The target is an LSM domain-containing protein from Paenibacillus: MEKQEIFMKGYINKVIKITFLDNLYVTGMYVDYYYSNNVIVLVPEDGHDDARLLIPLSAIKTIARWLH

The starting binder is a nanobody, numbered sequentially along its chain: EVQLVESGGGLVQPGGSLRLSCAASGFTSSILVVGWFRQAPGQEREFVALILIGSGLTDYEDSAKGRFTISRDNAKNTVYLQMNSLKPEDTGVYFCAAKARDRDTDTRRVYWGQGTQVTVSS

Here is the predicted structure of the unmutated complex.
């Protein structure tokens, strides 16, 4: 179990702002972690129904809580 | 512009229940997220719960889990916080906040209500 996986467990089912390496960002709820690919699943804040974003950990620069 | 009006606060005994309402109005914005925060005197405003309006997913602070339920009525532009098993430490002013996208400018802003007092007295 890697340090990144342990760190991400603290954010499960929480709304977070993810800033990418190119400084673009998305906000949504972190709902799942795929260990085999080191990919997280985000439900975007402006999405409807089953909208999902799959984000590799390697693309992430920073993570912050919504309104924190 | 979005306006938020909280209601439903009051005085209850420990173990009691309250349902807070956050009614939103606004003509040029779509509401993305609604949350509840609370503030006790001399303390910072702390997160309680939120709901993503489009997906319906909810996020709770640890102390609220199992006791509080956030829900929405999109037809009324109203979000509710059902608070059960209330404790004296839940006492404070409860504010709703909404993150909204302005349809004309596509900008996102956070709006706050004026708050409703919740007092849980032993």
């Amino acid at each position: 179990m890697e340090k990144q996986e342990i760190f991400m467990k603290g954010y499960i089912n929480k709304v977070i702002k993810i800033t990418f390496l190119d400084n673009l960002y998305v906000t949504g709820m972190y709902v799942d972690y795929y260990y085999s690919n080191n990919v997280i699943v985000l439900v975007p804040e402006d999405g409807h129904d089953d909208a999902r974003l799959l984000i590799p950990l390697s693309a992430i620069k920073t993570i912050a809580r919504w309104l924190h | 512009e979005v306006q938020l009006v909280e209601s439903g606060g009051g005085l209850v005994q420990p173990g009691g229940s309250l349902r807070l309402s956050c009614a939103a109005s606004g003509f040029t914005s779509s509401i993305l997220v609604v949350g509840w925060f609370r503030q006790a005197p001399g303390q910072e405003r702390e997160f309680v719960a939120l709901i993503l309006i489009g997906s319906g997913l909810t996020d709770y602070e640890d102390s609220a889990k199992g006791r509080f339920t956030i829900s929405r009525d999109n037809a009324k532009n109203t979000v509710y916080l059902q608070m059960n098993s209330l404790k004296p430490e839940d006492t404070g002013v409860y504010f709703c906040a909404a993150k909204a996208r302005d349809r004309d400018t596509d900008t996102r802003r956070v709006y706050w209500g004026q708050g409703t007092q919740v007092t849980v007295s032993s």

All structures and binding changes here are computed predictions rather than measurements.

The first variant is K99Y. In the binder's CDR3, Lys99 lies against the target's Glu45 and Trp66 and forms a salt bridge with Glu45. The variant's predicted grip on the target is far looser than before. No reliable bound arrangement emerges, so there are no new contacts to inspect, but a rigid aromatic ring may not fit where a slender, flexible chain does. The starting design remains the baseline.

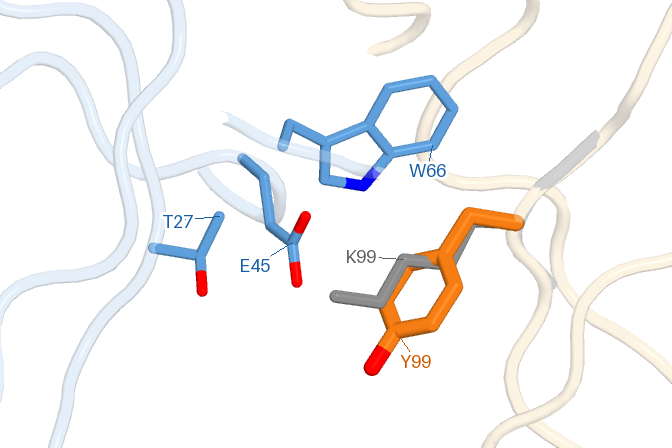
K99Y laid onto the earlier pose, with the old side chain gray, the new one orange, and target Thr27, Glu45 and Trp66 blue. These views use one predicted model apiece and draw its polar contacts as dashes; the text counts only contacts that most of the models share.

T58V changes a CDR2 threonine that only grazes the target's Asn13 and Met29. Once it is made, the binder is expected to grip more tightly than the baseline does, and the swap is kept. Val58 grazes the same residues, so the contacts do not explain the gain.

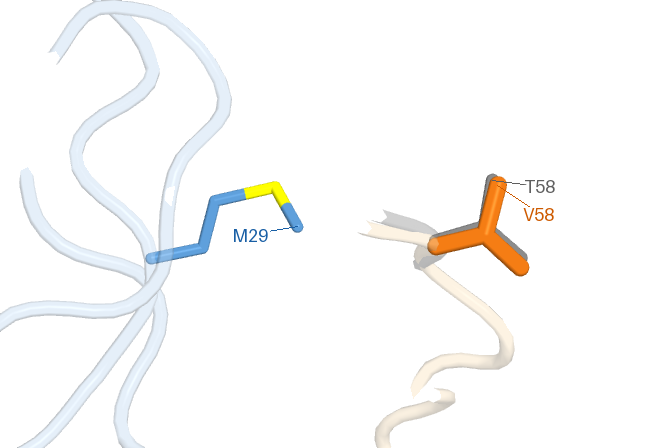
T58V beside target Met29.

D59Y replaces a CDR2 aspartate that rests on the target's Lys14, hydrogen-bonds to the backbone of Val15 and forms a salt bridge with Arg65. The prediction is a far poorer binder than the baseline. The variant cannot be placed on the target with confidence, probably because tyrosine lacks the compact carboxylate that serves both a backbone and a positive side chain.

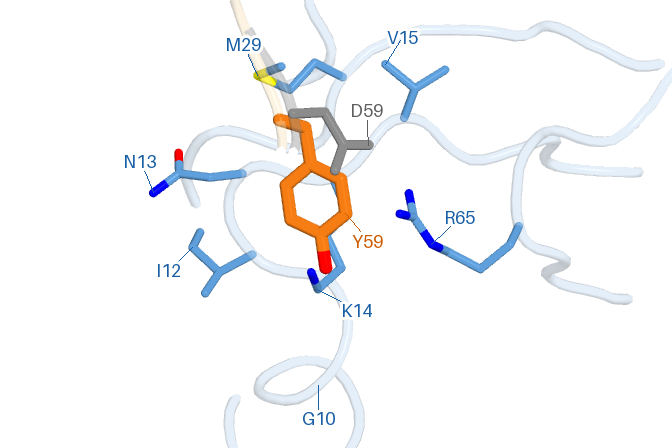
D59Y laid onto the earlier pose, near target Lys14, Val15 and Arg65.

L50M alters a CDR2 leucine nestled against the target's Val15 and Trp66. Following this swap, the nanobody is predicted to bind about as strongly as before, and the baseline keeps leucine. Met50 touches only Val15. Elsewhere in the binder, Val33 and Phe37 lose Trp66, and Leu52 loses Val15 while Asp59 picks it up. A flexible hydrophobic substitute seems tolerable despite the reshuffling.

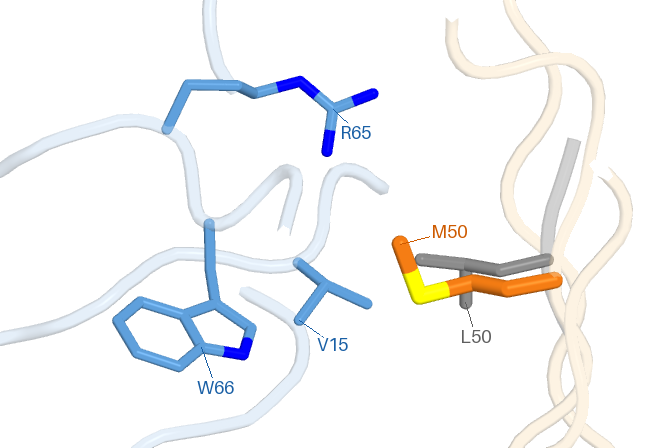
L50M with target Val15, Arg65 and Trp66.

L52T/K99L changes CDR2's Leu52, which touches the target's Val15 and Glu45, together with Lys99, the binder residue against Glu45 and Trp66. Should the pair be adopted, the target is expected to be held far more weakly. No dependable complex is modelled. Threonine may be too short, or leucine unsuited to a partly polar site, but the effects cannot be separated.

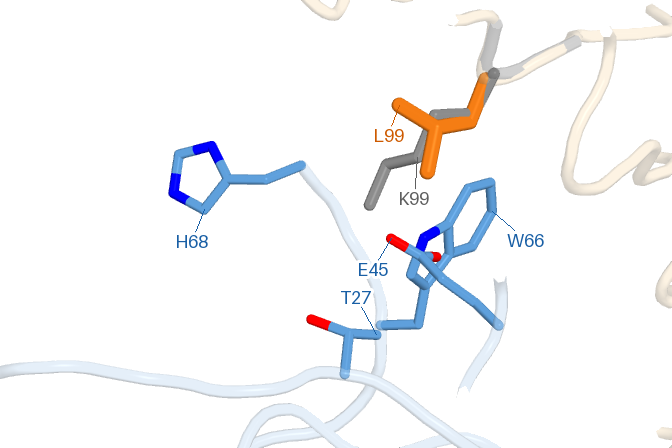
K99L laid onto the earlier pose, near target Thr27, Glu45 and Trp66.

L52Y/D59M/V110Q revisits Leu52, on the target's Val15 and Glu45, and Asp59, on its Lys14, Val15 and Arg65. It also changes CDR3's Val110, which has no lasting target contact. What the trio does, in the prediction, is sharply reduce binding. The binder finds no convincing position. Losing the aspartate is a plausible cause, given D59Y, though the other swaps may contribute.

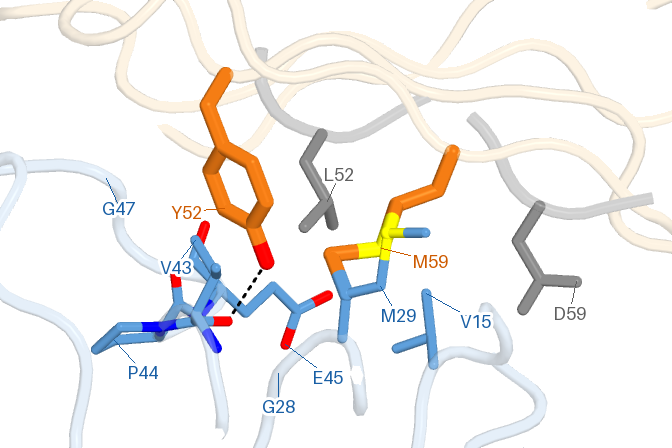
L52Y/D59M with target Val15, Met29, Val43 and Glu45.

V33I/V110I enlarges two binder valines: Val33 in CDR1, which leans on the target's Glu45 and Trp66, and the unengaged Val110. This variant's modelled grip is tighter than before, and both swaps join T58V in the baseline. Ile33 keeps the same partners and Ile110 now reaches the target's Trp66 and Leu67, although the binder's Leu52 slips off Glu45. Fuller coverage of this hydrophobic patch probably helps, but neither swap can be credited alone.

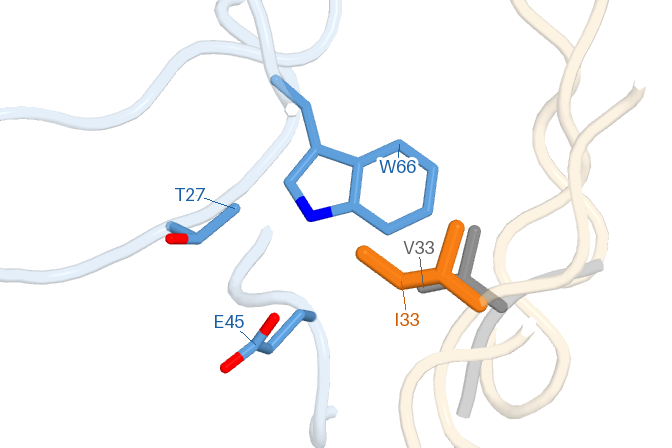
V33I with target Thr27, Glu45 and Trp66.

R108N replaces a CDR3 arginine that forms salt bridges with the target's Glu45 and Asp46. Once it is made, the binder is predicted to grip more loosely than the baseline does. Asn108 merely brushes Glu45. The binder's Arg101 also loses its bridge to Asp46, and its Phe47 leaves the target's Arg65. This baseline seems to depend on charge pairing with the acidic loop, which a short, neutral amide cannot supply.

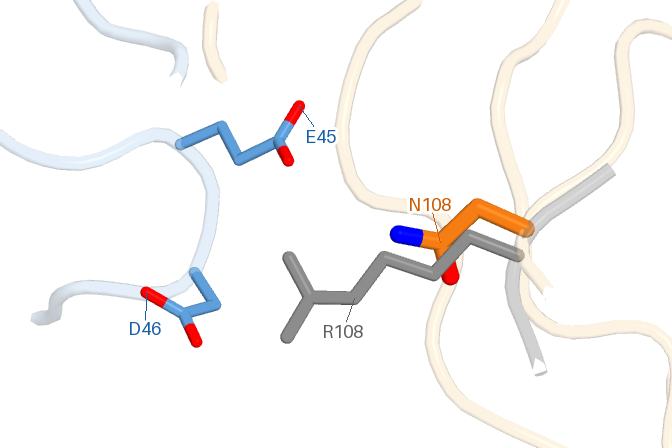
R108N with target Glu45 and Asp46.

D59W returns to the aspartate that engages the target's Lys14, Val15 backbone and Arg65. The computed result is a far poorer binder than the baseline. As with tyrosine, no trustworthy pose appears, which strengthens the inference that this site needs a small acidic group and has little use for aromatic bulk.

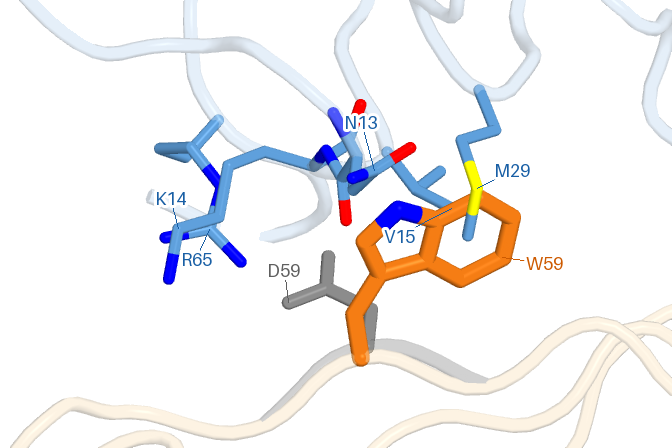
D59W laid onto the earlier pose, near target Lys14, Val15 and Arg65.

V58T/R108N restores threonine where Val58 skims the target's Asn13 and Met29, and again replaces the arginine paired with its Glu45 and Asp46. Following these swaps, the nanobody is expected to bind more weakly. Thr58 makes the same faint contacts as valine, and Asn108 hardly reaches Glu45. The binder's Arg101 and Phe47 again lose their partners. The resemblance to R108N alone suggests that losing the arginine is enough to explain the drop.

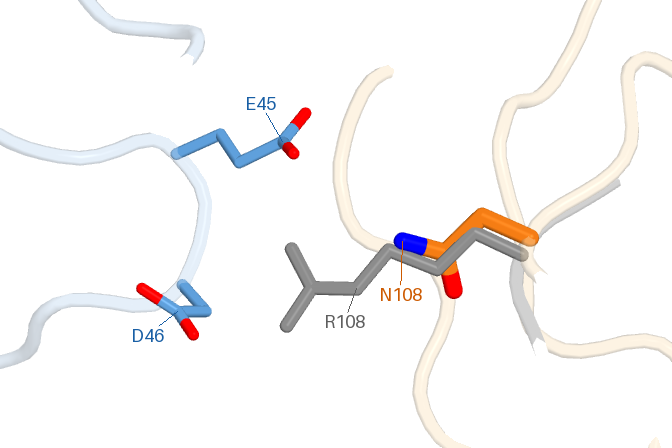
R108N beside target Glu45 and Asp46.

L57G removes a CDR2 side chain that covers the target's Met29 and Val43. Should it be adopted, the target is predicted to be held more weakly. Gly57 scarcely meets Met29, which the binder's Leu52 now contacts, while framework residues Phe47 and Trp112 lose the target's Arg65 and Leu67, respectively. Glycine probably leaves hydrophobic surface uncovered and may also make the loop floppier.

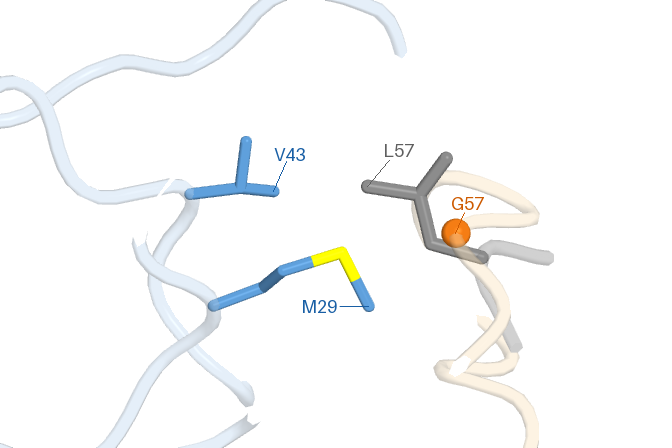
L57G with target Met29 and Val43.

G54K puts a side chain on a CDR2 glycine that lightly touches the target's Gly47, His48 and Asp49. What this does, basically, is boost predicted binding, and the variant becomes the baseline. Lys54 hydrogen-bonds to the backbone of the target's Asp46 and lies along Asp46, Gly47 and His48. Its neighbour Ser55 settles onto the target's His48 and Asp49, though the binder's Phe47 loses Arg65. The gain likely comes from engaging more of this loop. Positive charge may also suit the acidic surroundings, although no new salt bridge appears.

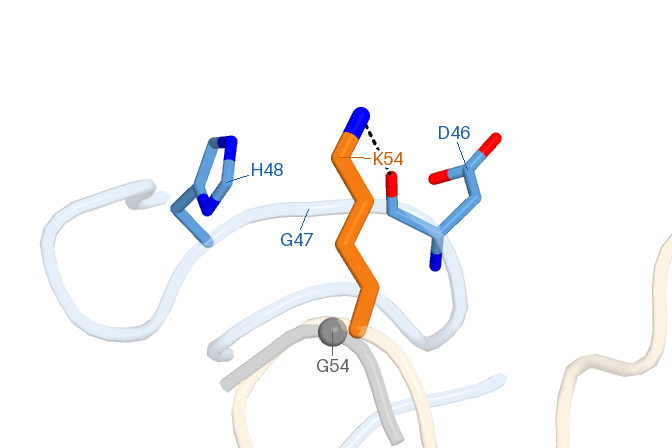
G54K with target Asp46, Gly47 and His48.

L50K exchanges the leucine on the target's Val15 and Trp66 for lysine. This variant's computed grip is looser than before. Lys50 still touches Val15 and adds a hydrogen bond to the Trp66 backbone, but the binder's Phe37 loses Trp66 and its Leu52 loses Val15. Its Asp59 gains packing with Val15 while giving up a salt bridge that the baseline makes to the target's Lys14. One hydrogen bond probably cannot repay the cost of placing a charge among hydrophobic groups.

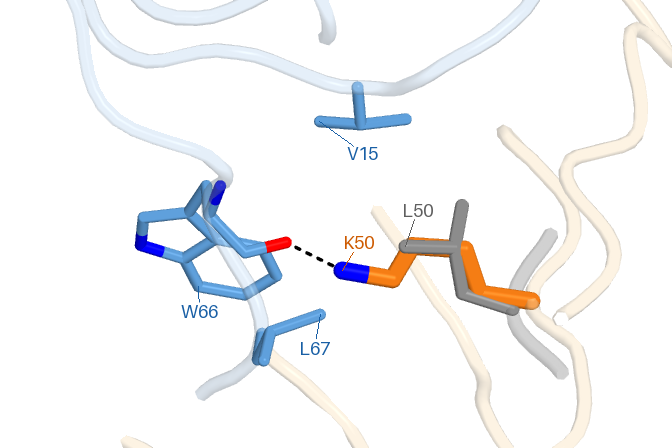
L50K with target Val15, Trp66 and Leu67.

I33L moves the branch point of the CDR1 side chain that meets the target's Glu45 and Trp66. Once it is made, the binder is expected to grip more loosely than the baseline does. Leu33 retains only Trp66, the binder's Ile110 comes away from that ring, and its Asp59 loses the bridge to the target's Lys14. Since the two residues are isomers, shape seems to matter here beyond size and hydrophobicity.

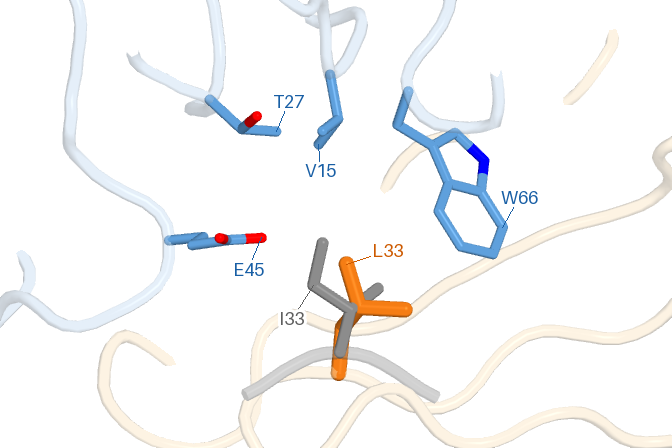
I33L with target Val15, Thr27, Glu45 and Trp66.

I33R/L52A/R101Y spans all three CDRs. In the baseline, Ile33 contacts the target's Glu45 and Trp66, Leu52 contacts its Val15 and Glu45, and Arg101 pairs with its Asp46. The prediction is a far poorer binder than the baseline. No credible complex forms. A charge in a packed site, a shortened hydrophobic side chain and a missing salt bridge could each be responsible.

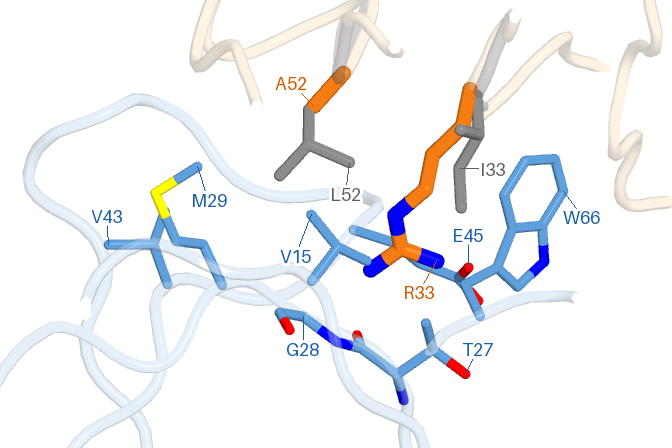
I33R/L52A laid onto the earlier pose, near target Val15, Glu45 and Trp66.

R108N is now made on the baseline carrying Lys54, where Arg108 still bridges to the target's Glu45 and Asp46. Following the swap, the nanobody is predicted to bind about as strongly as before, and arginine stays. Asn108 again only brushes Glu45, and the binder's Arg101 again loses Asp46. Perhaps the extra hold from Lys54 on the same loop makes these bridges less necessary, so the cost of a swap can depend on its background.

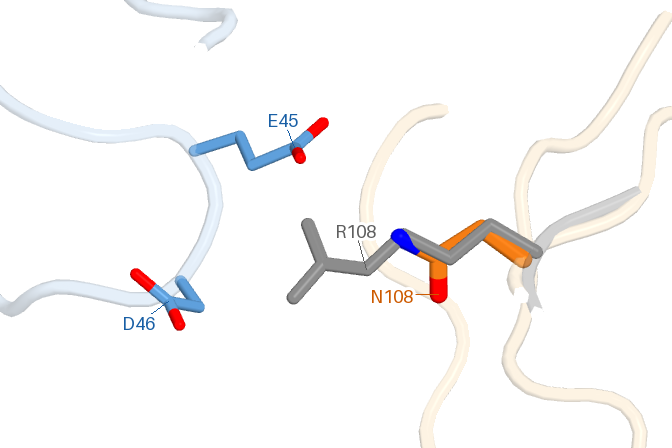
R108N near target Glu45 and Asp46.

L52M/K99E/R109Y changes Leu52, on the target's Val15 and Glu45, and Lys99, which here hydrogen-bonds to the target's Thr27 as well as pairing with Glu45 and resting on Trp66. Arg109, in CDR3, has no stable target contact. Should all three be adopted, the target is expected to be held more tightly, so they enter the baseline. Met52 spans the target's Val15 and Val43. Glu99 lies against Trp66 and hydrogen-bonds to it, despite the like charge of Glu45 nearby, and Tyr109 stays unengaged. The binder's Arg108 gains the target's Tyr25 but loses its bridge to Asp46, and its Ile110 leaves Trp66. The new packing and hydrogen bond may outweigh the repulsion. No single swap is isolated, but position 99 evidently need not be positive in this setting.

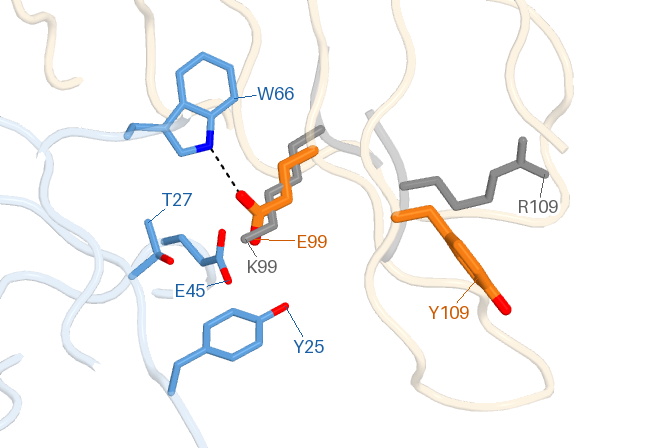
K99E/R109Y with target Tyr25, Thr27, Glu45 and Trp66.

The best design overall carries V33I/L52M/G54K/T58V/K99E/R109Y/V110I and is predicted to bind far better than the start: EVQLVESGGGLVQPGGSLRLSCAASGFTSSILIVGWFRQAPGQEREFVALIMIKSGLVDYEDSAKGRFTISRDNAKNTVYLQMNSLKPEDTGVYFCAAEARDRDTDTRYIYWGQGTQVTVSS

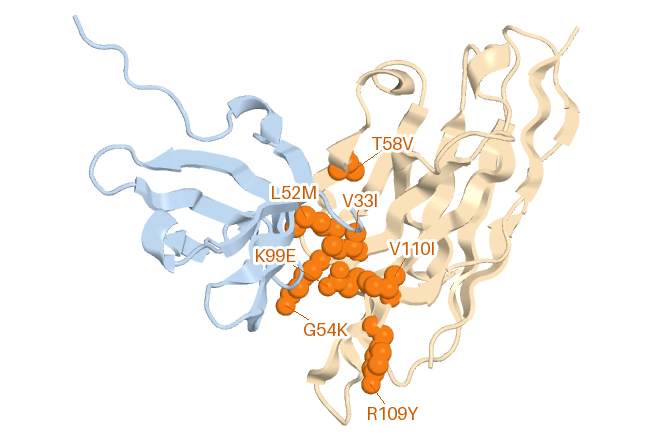
The whole final complex, with the target pale blue, the binder pale orange and the side chains that differ from the start as orange spheres.

The predictions favor a binder that covers the target's hydrophobic surface with well-fitted nonpolar side chains. Binder Ile33, Phe37, Leu50, Ile110 and Trp112 gather around the target's Trp66 and Leu67, while Leu50, Met52 and Leu57 cover its Val15, Met29 and Val43. Isoleucine is preferred to leucine at binder position 33, methionine is tolerated at 50, and valine is favored at 58 for reasons the contacts leave open.

Around that core, the predictions favor specific polar partners. Binder position 59 wants aspartate, facing the target's Lys14, Arg65 and Val15 backbone. The target's loop from Glu45 to Asp49 is well served by binder Lys54, Ser55, Arg101 and Arg108, with Arg108 mattering less once Lys54 is present. Binder position 99 appears to suit a flexible chain with a polar tip beside the target's Trp66, either lysine or, with its accompanying swaps, glutamate. The changes to avoid are aromatic bulk at 59 or 99, a charge at 50, and removal of the side chain at 57.